Student: The target is a bacterial phosphoribosyltransferase domain-containing protein: MQNQFPKQFYKLLKINKHKMKEIIKAFDRQPVINIKGRKYIINKLIDHEPETNYKLLEDVVEELSVATDFDKANKIVGEEDRGGYIAALMAYKLKKCLALVKWNPPGLRGALCIDFRNSYTHGKMYLHGIKKGDKVILVEDIIDTGGTLIAMIKLLRNANIRILSIIAVAEKIGYGGLERIEKETGLKAKCLIRVACDGELSKVQKIKL

The starting antibody Fv is: VH: QVQLQQSGPGLVKPSGTLSLTCAVSGASMSGLALYSWVRQSPGRGLEWIGGIFNIESTYYSPSLKSRVTMSVDQPKNQFSLHLTSVTAADTAVYYCARNYGRFNYWGQGTLVTVSS VL: DIQLTQSPSSLSVSVGDRVTITCRASQAISDLLAWYQQKPGKAPKLLLYAVDNLQSGVPSRFSGSGSGTDFTLTISSLQPEDFATYYCQHLGGGMFFGGGTKVEIK

Predicted structure:
């Protein structure tokens, strides 16, 4: 009689041959809008248009769970806006501590802080819930220019925090984010999909890490 | 970086107990990875002996189940193999291994000879 | 119990040859099938997982296919570093390995 291993063992071994369907649907052939010279994909995962169903959430969490070895880390770090709930779902599923970067001063003492600047905004990032010895995986929704991630990496490195991996749901093609992150930090980010946004509708091009 | 470092004696007398330890660095054994012992002999090739999930859930090959136990030393982040009543047929290279989905790591291997 | 039978058990080939190795299960199994390469004195190295997914750092000349009872590892153009023994494994409850296929220089 064969052993019955934990369900998560089999889920980690299953390669997403069929699970990428909902993720692709969320980002493929979606409206592209221009806001102040920057193109945005109005997608089902982050913009909830028309909604985010639980199968999409389940598939995103499961695909990100196999993208890197989470047993090496004790903490998941994300950004509180747009994609922060994905980091929270991951931390819950994988039983990891969670920290979310904030854009507004929290009013609490001891926040890590760094100046942040990109093409359209500048300000400060704030982070609580990080301590010496933490081994961190960064989780994001969409990587476009890479500016947010580069700032988060600098923030964590200034605190002597080890970053084991950077994973995201999507790369926006044409903004050079992955290349910029590697050039400026030496770290490679992994995305589940790549999405073109140079037309009126988006197009998913790559679905493997 | 995940590393698996094996230790234990390479010679065991017939009817004795084979005992090996695998020290894990770079990852916590409290998690989703499977930590296994696998052995290899010229006549049988690779044979999975057993594994541990999340410190405490142990699973054994049906063919060896009556003679094998595995345990975890959580403070040291180590796991051990004990195979009792050994014979010459148990002479093999023993590996510890770790699987987290596609992420796969092996120890260096320990030749254990069962001989008088 | 599930038995995995590899064919051939050994083969003699030249650099540049196309190599095909078969792993046959005694009954239908899931697609949780992996392929390993092992060189003398070394631990096995994972090549492919879930039938046809290439492990990071493994050359694209390696590919996998199959389902049910029949699975195949293919090396499209053998290189000098590919002389080794190859094993399949089903990562089900039995964690069974195939018997191995030794690929030797002709």
């Amino acid at each position: 009689m064969q052993n019955q291993f934990p369900k998560q063992f089999y889920k980690l071994l299953k390669i997403n041959k069929h699970k990428m369907k909902e993720i692709i649907k969320a980002f493929d052939r979606q409206p592209v809008i221009n806001i102040k010279g920057r193109k945005y994909i109005i997608n089902k995962l982050i913009d909830h248009e028309p909604e985010t169903n639980y199968k999409l959430l389940e598939d995103v969490v499961e695909e990100l769970s196999v993208a890197t070895d989470f047993d090496k880390a004790n903490k998941i770090v994300g950004e509180e806006d747009r994609g922060g709930y994905i980091a929270a779902l991951m931390a819950y599923k994988l039983k990891k501590c969670l920290a979310l970067v904030k854009w507004n001063p929290p009013g609490l003492r001891g926040a890590l802080c760094i100046d942040f600047r990109n093409s359209y905004t500048h300000g400060k990032m704030y982070l609580h819930g990080i301590k010496k010895g933490d081994k961190v995986i960064l989780v994001e929704d969409i990587i476009d220019t890479g500016g947010t991630l580069i700032a988060m990496i600098k923030l964590l490195r200034n605190a002597n925090i080890r970053i084991l991996s950077i994973i995201a749901v999507a790369e926006k093609i044409g903004y050079g984010g992955l290349e910029r992150i590697e050039k400026e930090t030496g770290l490679k980010a992994k995305c589940l999909i790549r999405v073109a946004c140079d037309g009126e509708l988006s197009k998913v091009q790559k679905i493997k890490l | 970086q995940v590393q698996l470092q094996q230790s234990g004696p390479g010679l065991v007398k017939p009817s004795g107990t084979l005992s090996l330890t695998c020290a894990v660095s770079g990852a916590s054994m409290s998690g989703l990875a499977l930590y296994s012992w696998v052995r290899q002999s010229p006549g049988r090739g690779l044979e999975w002996i057993g594994g541990i999930f999340n410190i405490e859930s142990t699973y054994y090959s049906p063919s060896l189940k009556s003679r094998v136990t595995m345990s975890v030393d959580q403070p040291k982040n180590q796991f051990s193999l004990h195979l009792t009543s050994v014979t010459a047929a148990d002479t093999a290279v023993y590996y510890c291994a770790r699987n987290y989905g596609r992420f796969n790591y092996w120890g260096q291997g320990t030749l254990v000879t069962v001989s008088s | 119990d599930i038995q995995l039978t590899q064919s051939p058990s050994s083969l003699s080939v030249s650099v540049g040859d196309r190599v095909t190795i078969t792993c046959r299960a005694s009954q239908a199994i899931s697609d949780l099938l992996a392929w390993y390469q092992q060189k003398p004195g070394k631990a096995p190295k994972l090549l492919l997982y879930a039938v046809d997914n290439l492990q990071s750092g493994v050359p694209s000349r390696f590919s996998g296919s199959g389902s049910g009872t029949d699975f195949t590892l293919t090396i499209s153009s053998l290189q000098p570093e590919d002389f080794a023994t190859y094993y399949c494994q089903h990562l089900g409850g039995g964690m069974f390995f195939g018997g191995g296929t030794k690929v030797e220089i002709k």

Where do they meet?

Tutor: Along target residues 1–17 and around 65–72. HC and LC mark the antibody's heavy and light chains, each numbered sequentially. Hydrophobic side chains gather around target F5, F9, L12 and L13, while HC R98 forms salt bridges with target D69 and D71. All structures and mutation effects here come from computation, not from experiment.

Student: With that design as the template, what do HC L32F and HC F53Y do?

Tutor: HC L32 touches target Q8 and L12, its backbone hydrogen-bonding to target D71, and HC F53 covers target F5, P6 and F9. The pair is predicted to strengthen binding and becomes the template. HC F32 keeps the bond and meets target Q8, L94 and K95, while HC Y53 retains target P6 and F9. The phenyl ring may fit the neighboring patch better than leucine, though either mutation could be responsible.

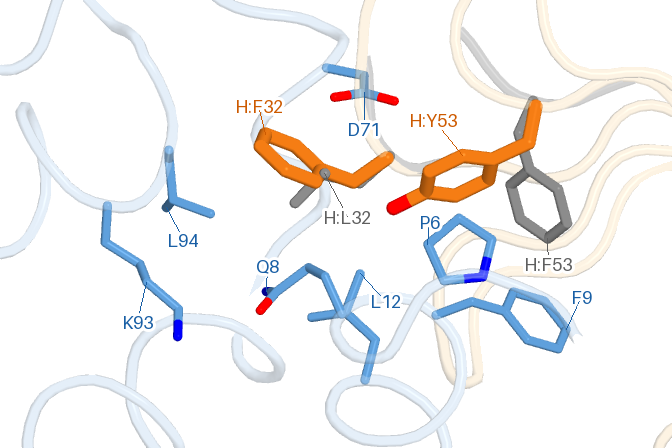
HC L32F and HC F53Y near target P6, Q8, F9 and L94, with old side chains gray, new ones orange and target residues blue. In every panel, a dashed line is a polar contact in that particular model; the discussion ignores those that don't recur across predictions.

Student: What about HC Y100T with LC L91K?

Tutor: HC Y100, in CDR-H3, lies against target L12, D69, F70 and D71, and LC L91 against target L13. This variant ranks far worse, with no reliable binding pose. Losing a ring that spans both target segments could be costly, as could placing a charge beside leucine.

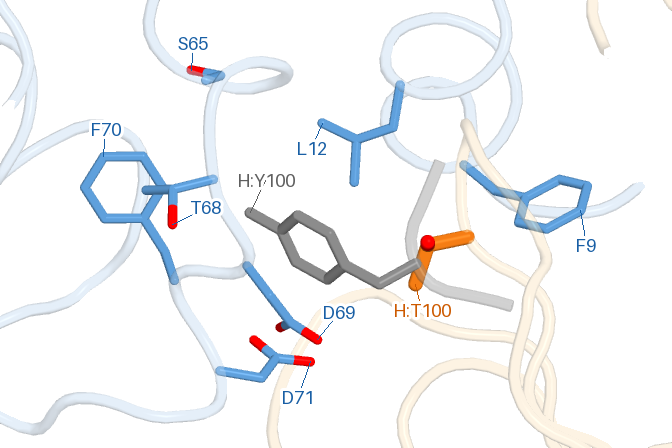
HC Y100T overlaid on the template's pose, near target L12, D69, F70 and D71.

Student: And HC S30T, LC L32Y and LC G92W?

Tutor: HC S30 has no steady contact, LC L32 touches target Y10 and L13, and LC G92 grazes target Q2, F5 and Y10. The combination is predicted to be beneficial and is carried forward. HC T30 brushes target D71, LC Y32 meets target Y10 and I15, and LC W92 rests on target Q4. The LC L91 backbone gains a hydrogen bond to target Y10, while LC Y49 and N53 lose target I15. The tryptophan plausibly fills space that glycine leaves empty, but its effect is not isolated.

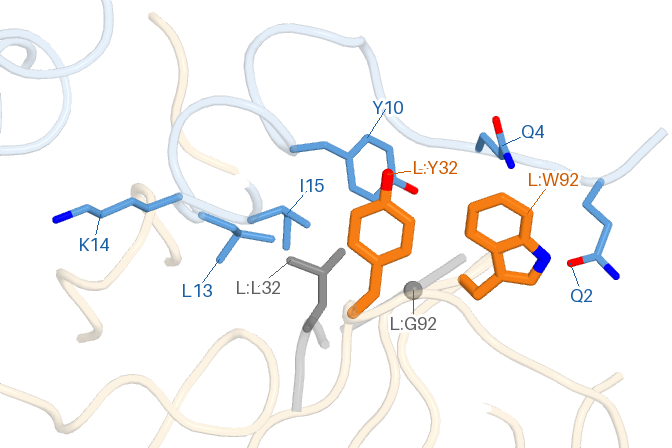
LC L32Y and LC G92W near target Q4, Y10 and I15.

Student: How do HC F32L, HC L34F and HC N99D fare?

Tutor: HC F32 contacts target Q8, L94 and K95, HC L34 contacts target F5 and F9, and HC N99 skims target F9. The mutations are predicted to weaken binding greatly. HC L32 touches target L12 and L94, HC F34 keeps the same partners, and HC D99 has none. HC Y100 loses target L12 and bonds to the target S65 backbone. Crowding at HC 34 or an unpaired charge might disturb the center of the interface.

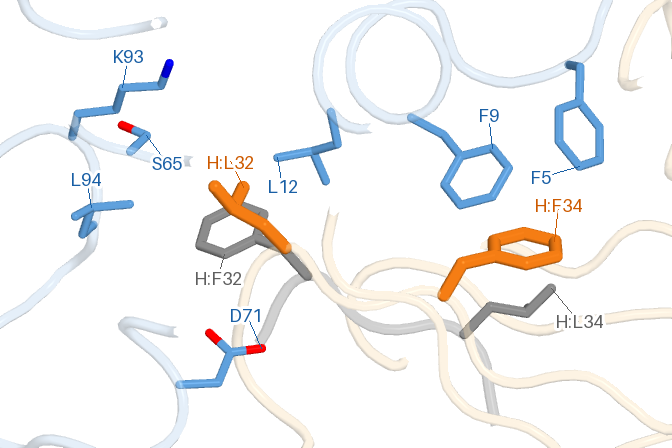
HC F32L and HC L34F near target F5, F9, L12 and L94.

Student: What happens with HC F32G, LC W92G and LC G93N?

Tutor: HC F32 occupies the patch around target L94, LC W92 touches target Q4, and LC G93 lightly meets target Q2, N3, Q4 and Y10. The variant ranks far worse and cannot be placed with confidence. Removing two large rings probably costs both packing and loop rigidity.

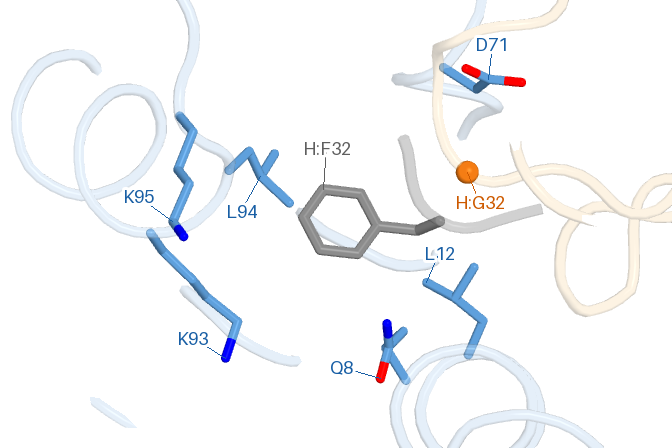
HC F32G near target Q8, L94 and K95.

Student: Consider HC A27M, HC Y100S and HC G101D.

Tutor: HC A27 touches target K72, and HC G101 grazes target L12 and L13. HC Y100, besides its packing, hydrogen-bonds to the target F70 backbone. This set is predicted to be strongly deleterious, and no dependable complex emerges. Serine likely cannot match tyrosine's reach, and aspartate may sit poorly beside leucines.

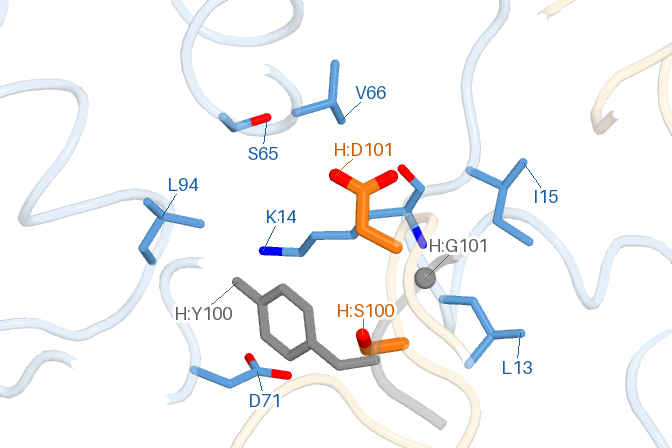
HC Y100S and HC G101D near target L13, S65 and D71.

Student: What of HC G31N with HC Y53V?

Tutor: HC G31 just reaches target D71, and HC Y53 lies over target P6 and F9. The pair is predicted to impair binding severely, leaving the pose uncertain. Valine may be too short to replace a ring against proline and phenylalanine, or CDR-H1 may need its glycine.

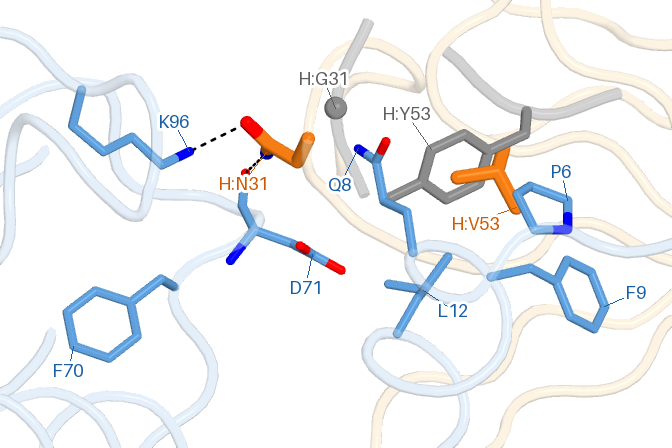
HC Y53V and HC G31N near target P6, F9 and D71.

Student: And HC A27V with HC F32M?

Tutor: HC A27 sits against target K72, and HC F32 against target Q8, L94 and K95. The variant ranks far worse. HC V27 adds contact with target D71, and HC M32 trades target L94 and K95 for L12. Hydrogen bonds vanish between HC S28 and target D71 and between HC R102 and target A67, suggesting that the loops settle less snugly.

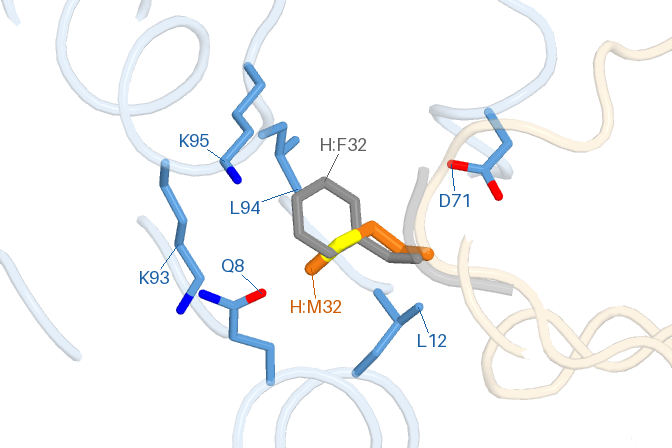
HC F32M near target Q8, L12, L94 and K95.

Student: How about HC F32G, HC A33S and LC W92G?

Tutor: The HC F32 and A33 backbones both bond to target D71, while the HC F32 and LC W92 rings reach target L94 and Q4, respectively. These mutations are predicted to weaken binding sharply, with no trustworthy pose. The same two rings go missing as before, now without LC G93N, which points to their loss as the likely cause.

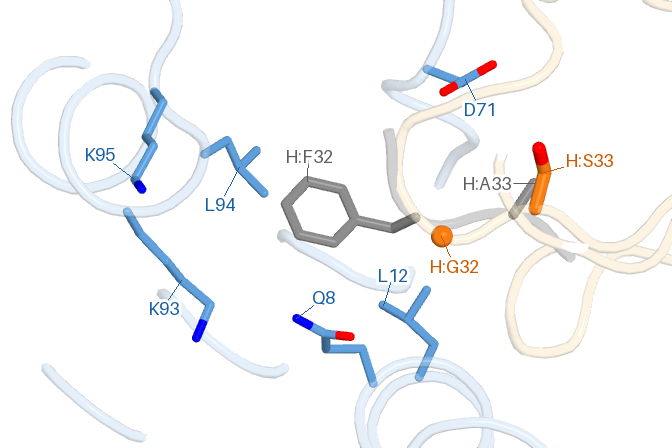
HC F32G and HC A33S near target Q8, D71 and L94.

Student: What follows from HC Y60F, HC Y100M and LC G94Y?

Tutor: HC Y60 has no stable partner, HC Y100 bridges target L12 and D69 through D71, and LC G94 brushes target N3 and F5. The variant ranks far worse, and its placement is unresolved. Methionine lacks tyrosine's ring and hydroxyl, so hydrophobicity alone may not suffice, although bulk at LC 94 could also interfere.

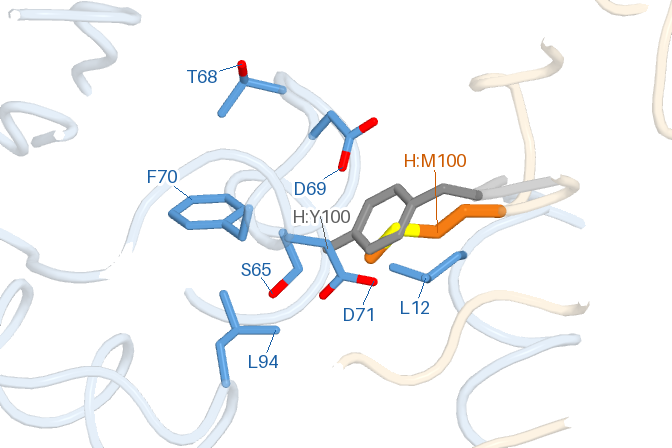
HC Y100M overlaid on the template's pose, near target L12, D69, F70 and D71.

Student: And HC T30I, LC Y32L and LC Y49S?

Tutor: HC T30 grazes target D71, LC Y32 contacts target Y10 and I15, and framework residue LC Y49 skims target L13. The set is predicted to be neutral, so the template stays. HC I30 and LC L32 keep the same partners, while LC S49 falls out of contact. These positions seem tolerant, with leucine apparently able to stand in for tyrosine at LC 32.

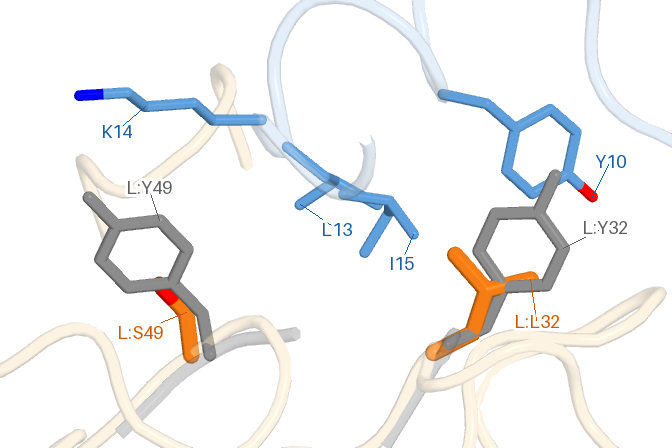
LC Y32L and LC Y49S near target Y10, L13 and I15.

Student: What do HC E56D, HC S57Q and LC G93N do?

Tutor: HC E56 and S57, in CDR-H2, make no lasting contact, and LC G93 lightly touches target Q2, N3, Q4 and Y10. The variant is predicted to improve binding and becomes the template. HC D56 remains unengaged, HC Q57 brushes target P6, and LC N93 adds a faint contact with target M1. The LC W92 backbone gains a hydrogen bond to target Y10. A subtle shift in CDR-L3 may help, but the mutated residues' own contacts explain little.

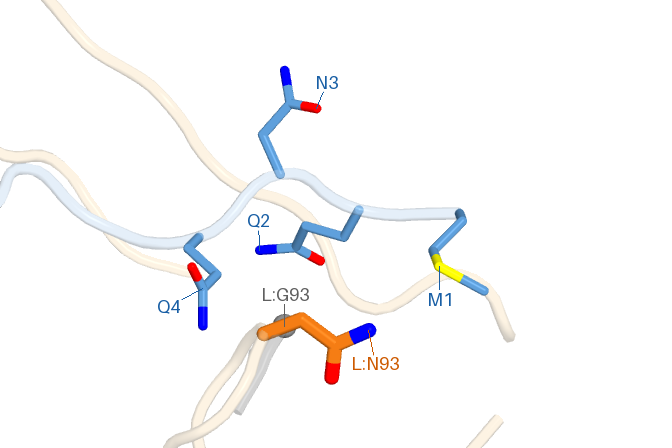
LC G93N near target M1, Q2, N3 and Q4.

Student: How does HC F103Y with LC M95F compare?

Tutor: HC F103 lies along target A67, T68 and D69, and LC M95 touches target F5. The pair is predicted to be highly deleterious. HC Y103 hydrogen-bonds to target K190 and the target A67 backbone but loses target D69, while LC F95 leaves target F5 for L13. The new bonds apparently cannot offset the altered packing.

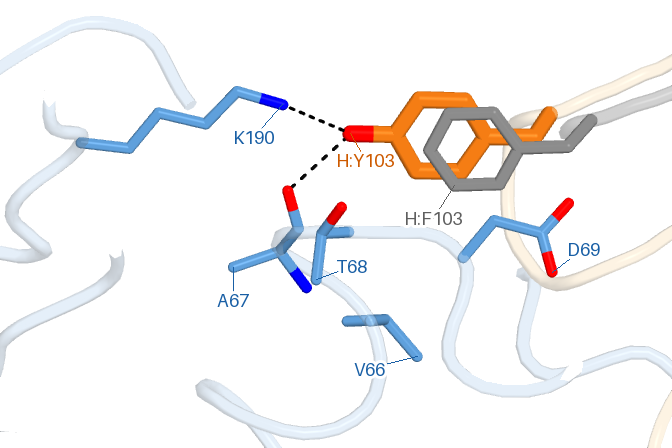
HC F103Y near target A67, T68, D69 and K190.

Student: What about HC F32V, HC L34F and LC Y49N?

Tutor: HC F32 meets target Q8, L94 and K95, HC L34 meets target F5 and F9, and LC Y49 now rests against target L13 and K14. The variant ranks far worse, without a credible pose. As in the earlier variant with HC L34F, HC 32 shrinks while HC 34 grows, so either could be at fault, as could lost packing at LC 49.

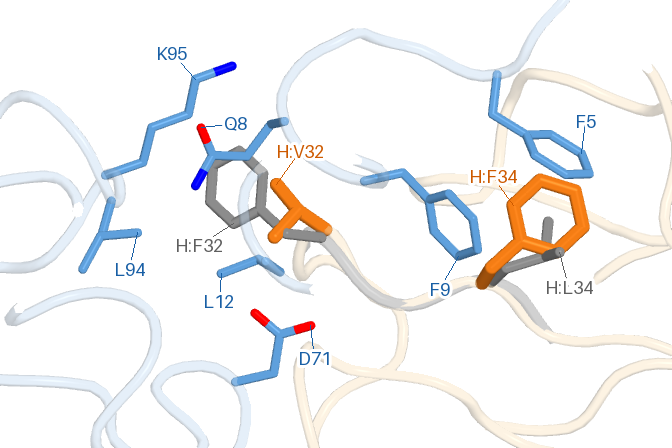
HC F32V and HC L34F overlaid on the template's pose, near target F5, Q8, F9 and L94.

Student: Which design ranks best overall?

Tutor: The one carrying HC S30T, L32F, F53Y, E56D and S57Q with LC L32Y, G92W and G93N. It ranks far better than the start, and its interface is confidently predicted.

Its sequence is: VH: QVQLQQSGPGLVKPSGTLSLTCAVSGASMTGFALYSWVRQSPGRGLEWIGGIYNIDQTYYSPSLKSRVTMSVDQPKNQFSLHLTSVTAADTAVYYCARNYGRFNYWGQGTLVTVSS VL: DIQLTQSPSSLSVSVGDRVTITCRASQAISDYLAWYQQKPGKAPKLLLYAVDNLQSGVPSRFSGSGSGTDFTLTISSLQPEDFATYYCQHLWNGMFFGGGTKVEIK

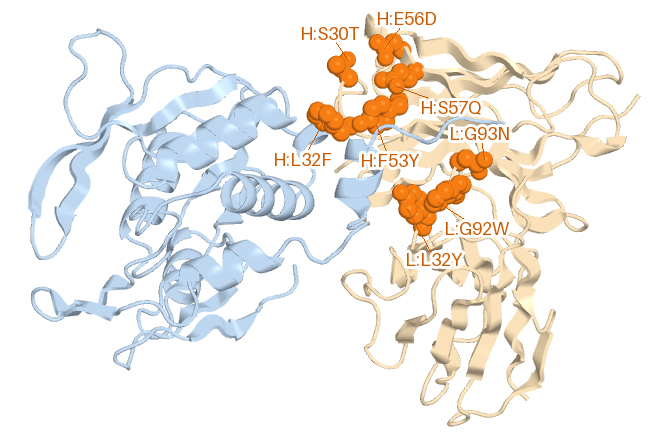
The final complex, with the target pale blue, the antibody pale orange and side chains that differ from the start as orange spheres.

Student: So what does this target want from a binder?

Tutor: The predictions favor aromatic side chains: phenylalanine at HC 32 against target Q8, L94 and K95, tyrosine at HC 100 between target L12 and F70, and a ring at HC 53 over target P6 and F9. They also favor keeping hydrophobic HC L34 and LC M95 beside target F5, HC F103 along target A67 through D69, and LC W92 near target Q4 and Y10. Polar support comes from HC R98 pairing with target D69 and D71, CDR-H1 backbone bonds to target D71 and, in the final model, LC D52 pairing with target K17.

They disfavor stripping away those rings, enlarging HC 34 or LC 95, and adding charges beside target F9, L12 and L13, whereas HC 30 and LC 32 appear more forgiving. Every variant combines mutations, so each preference at a single position remains an inference.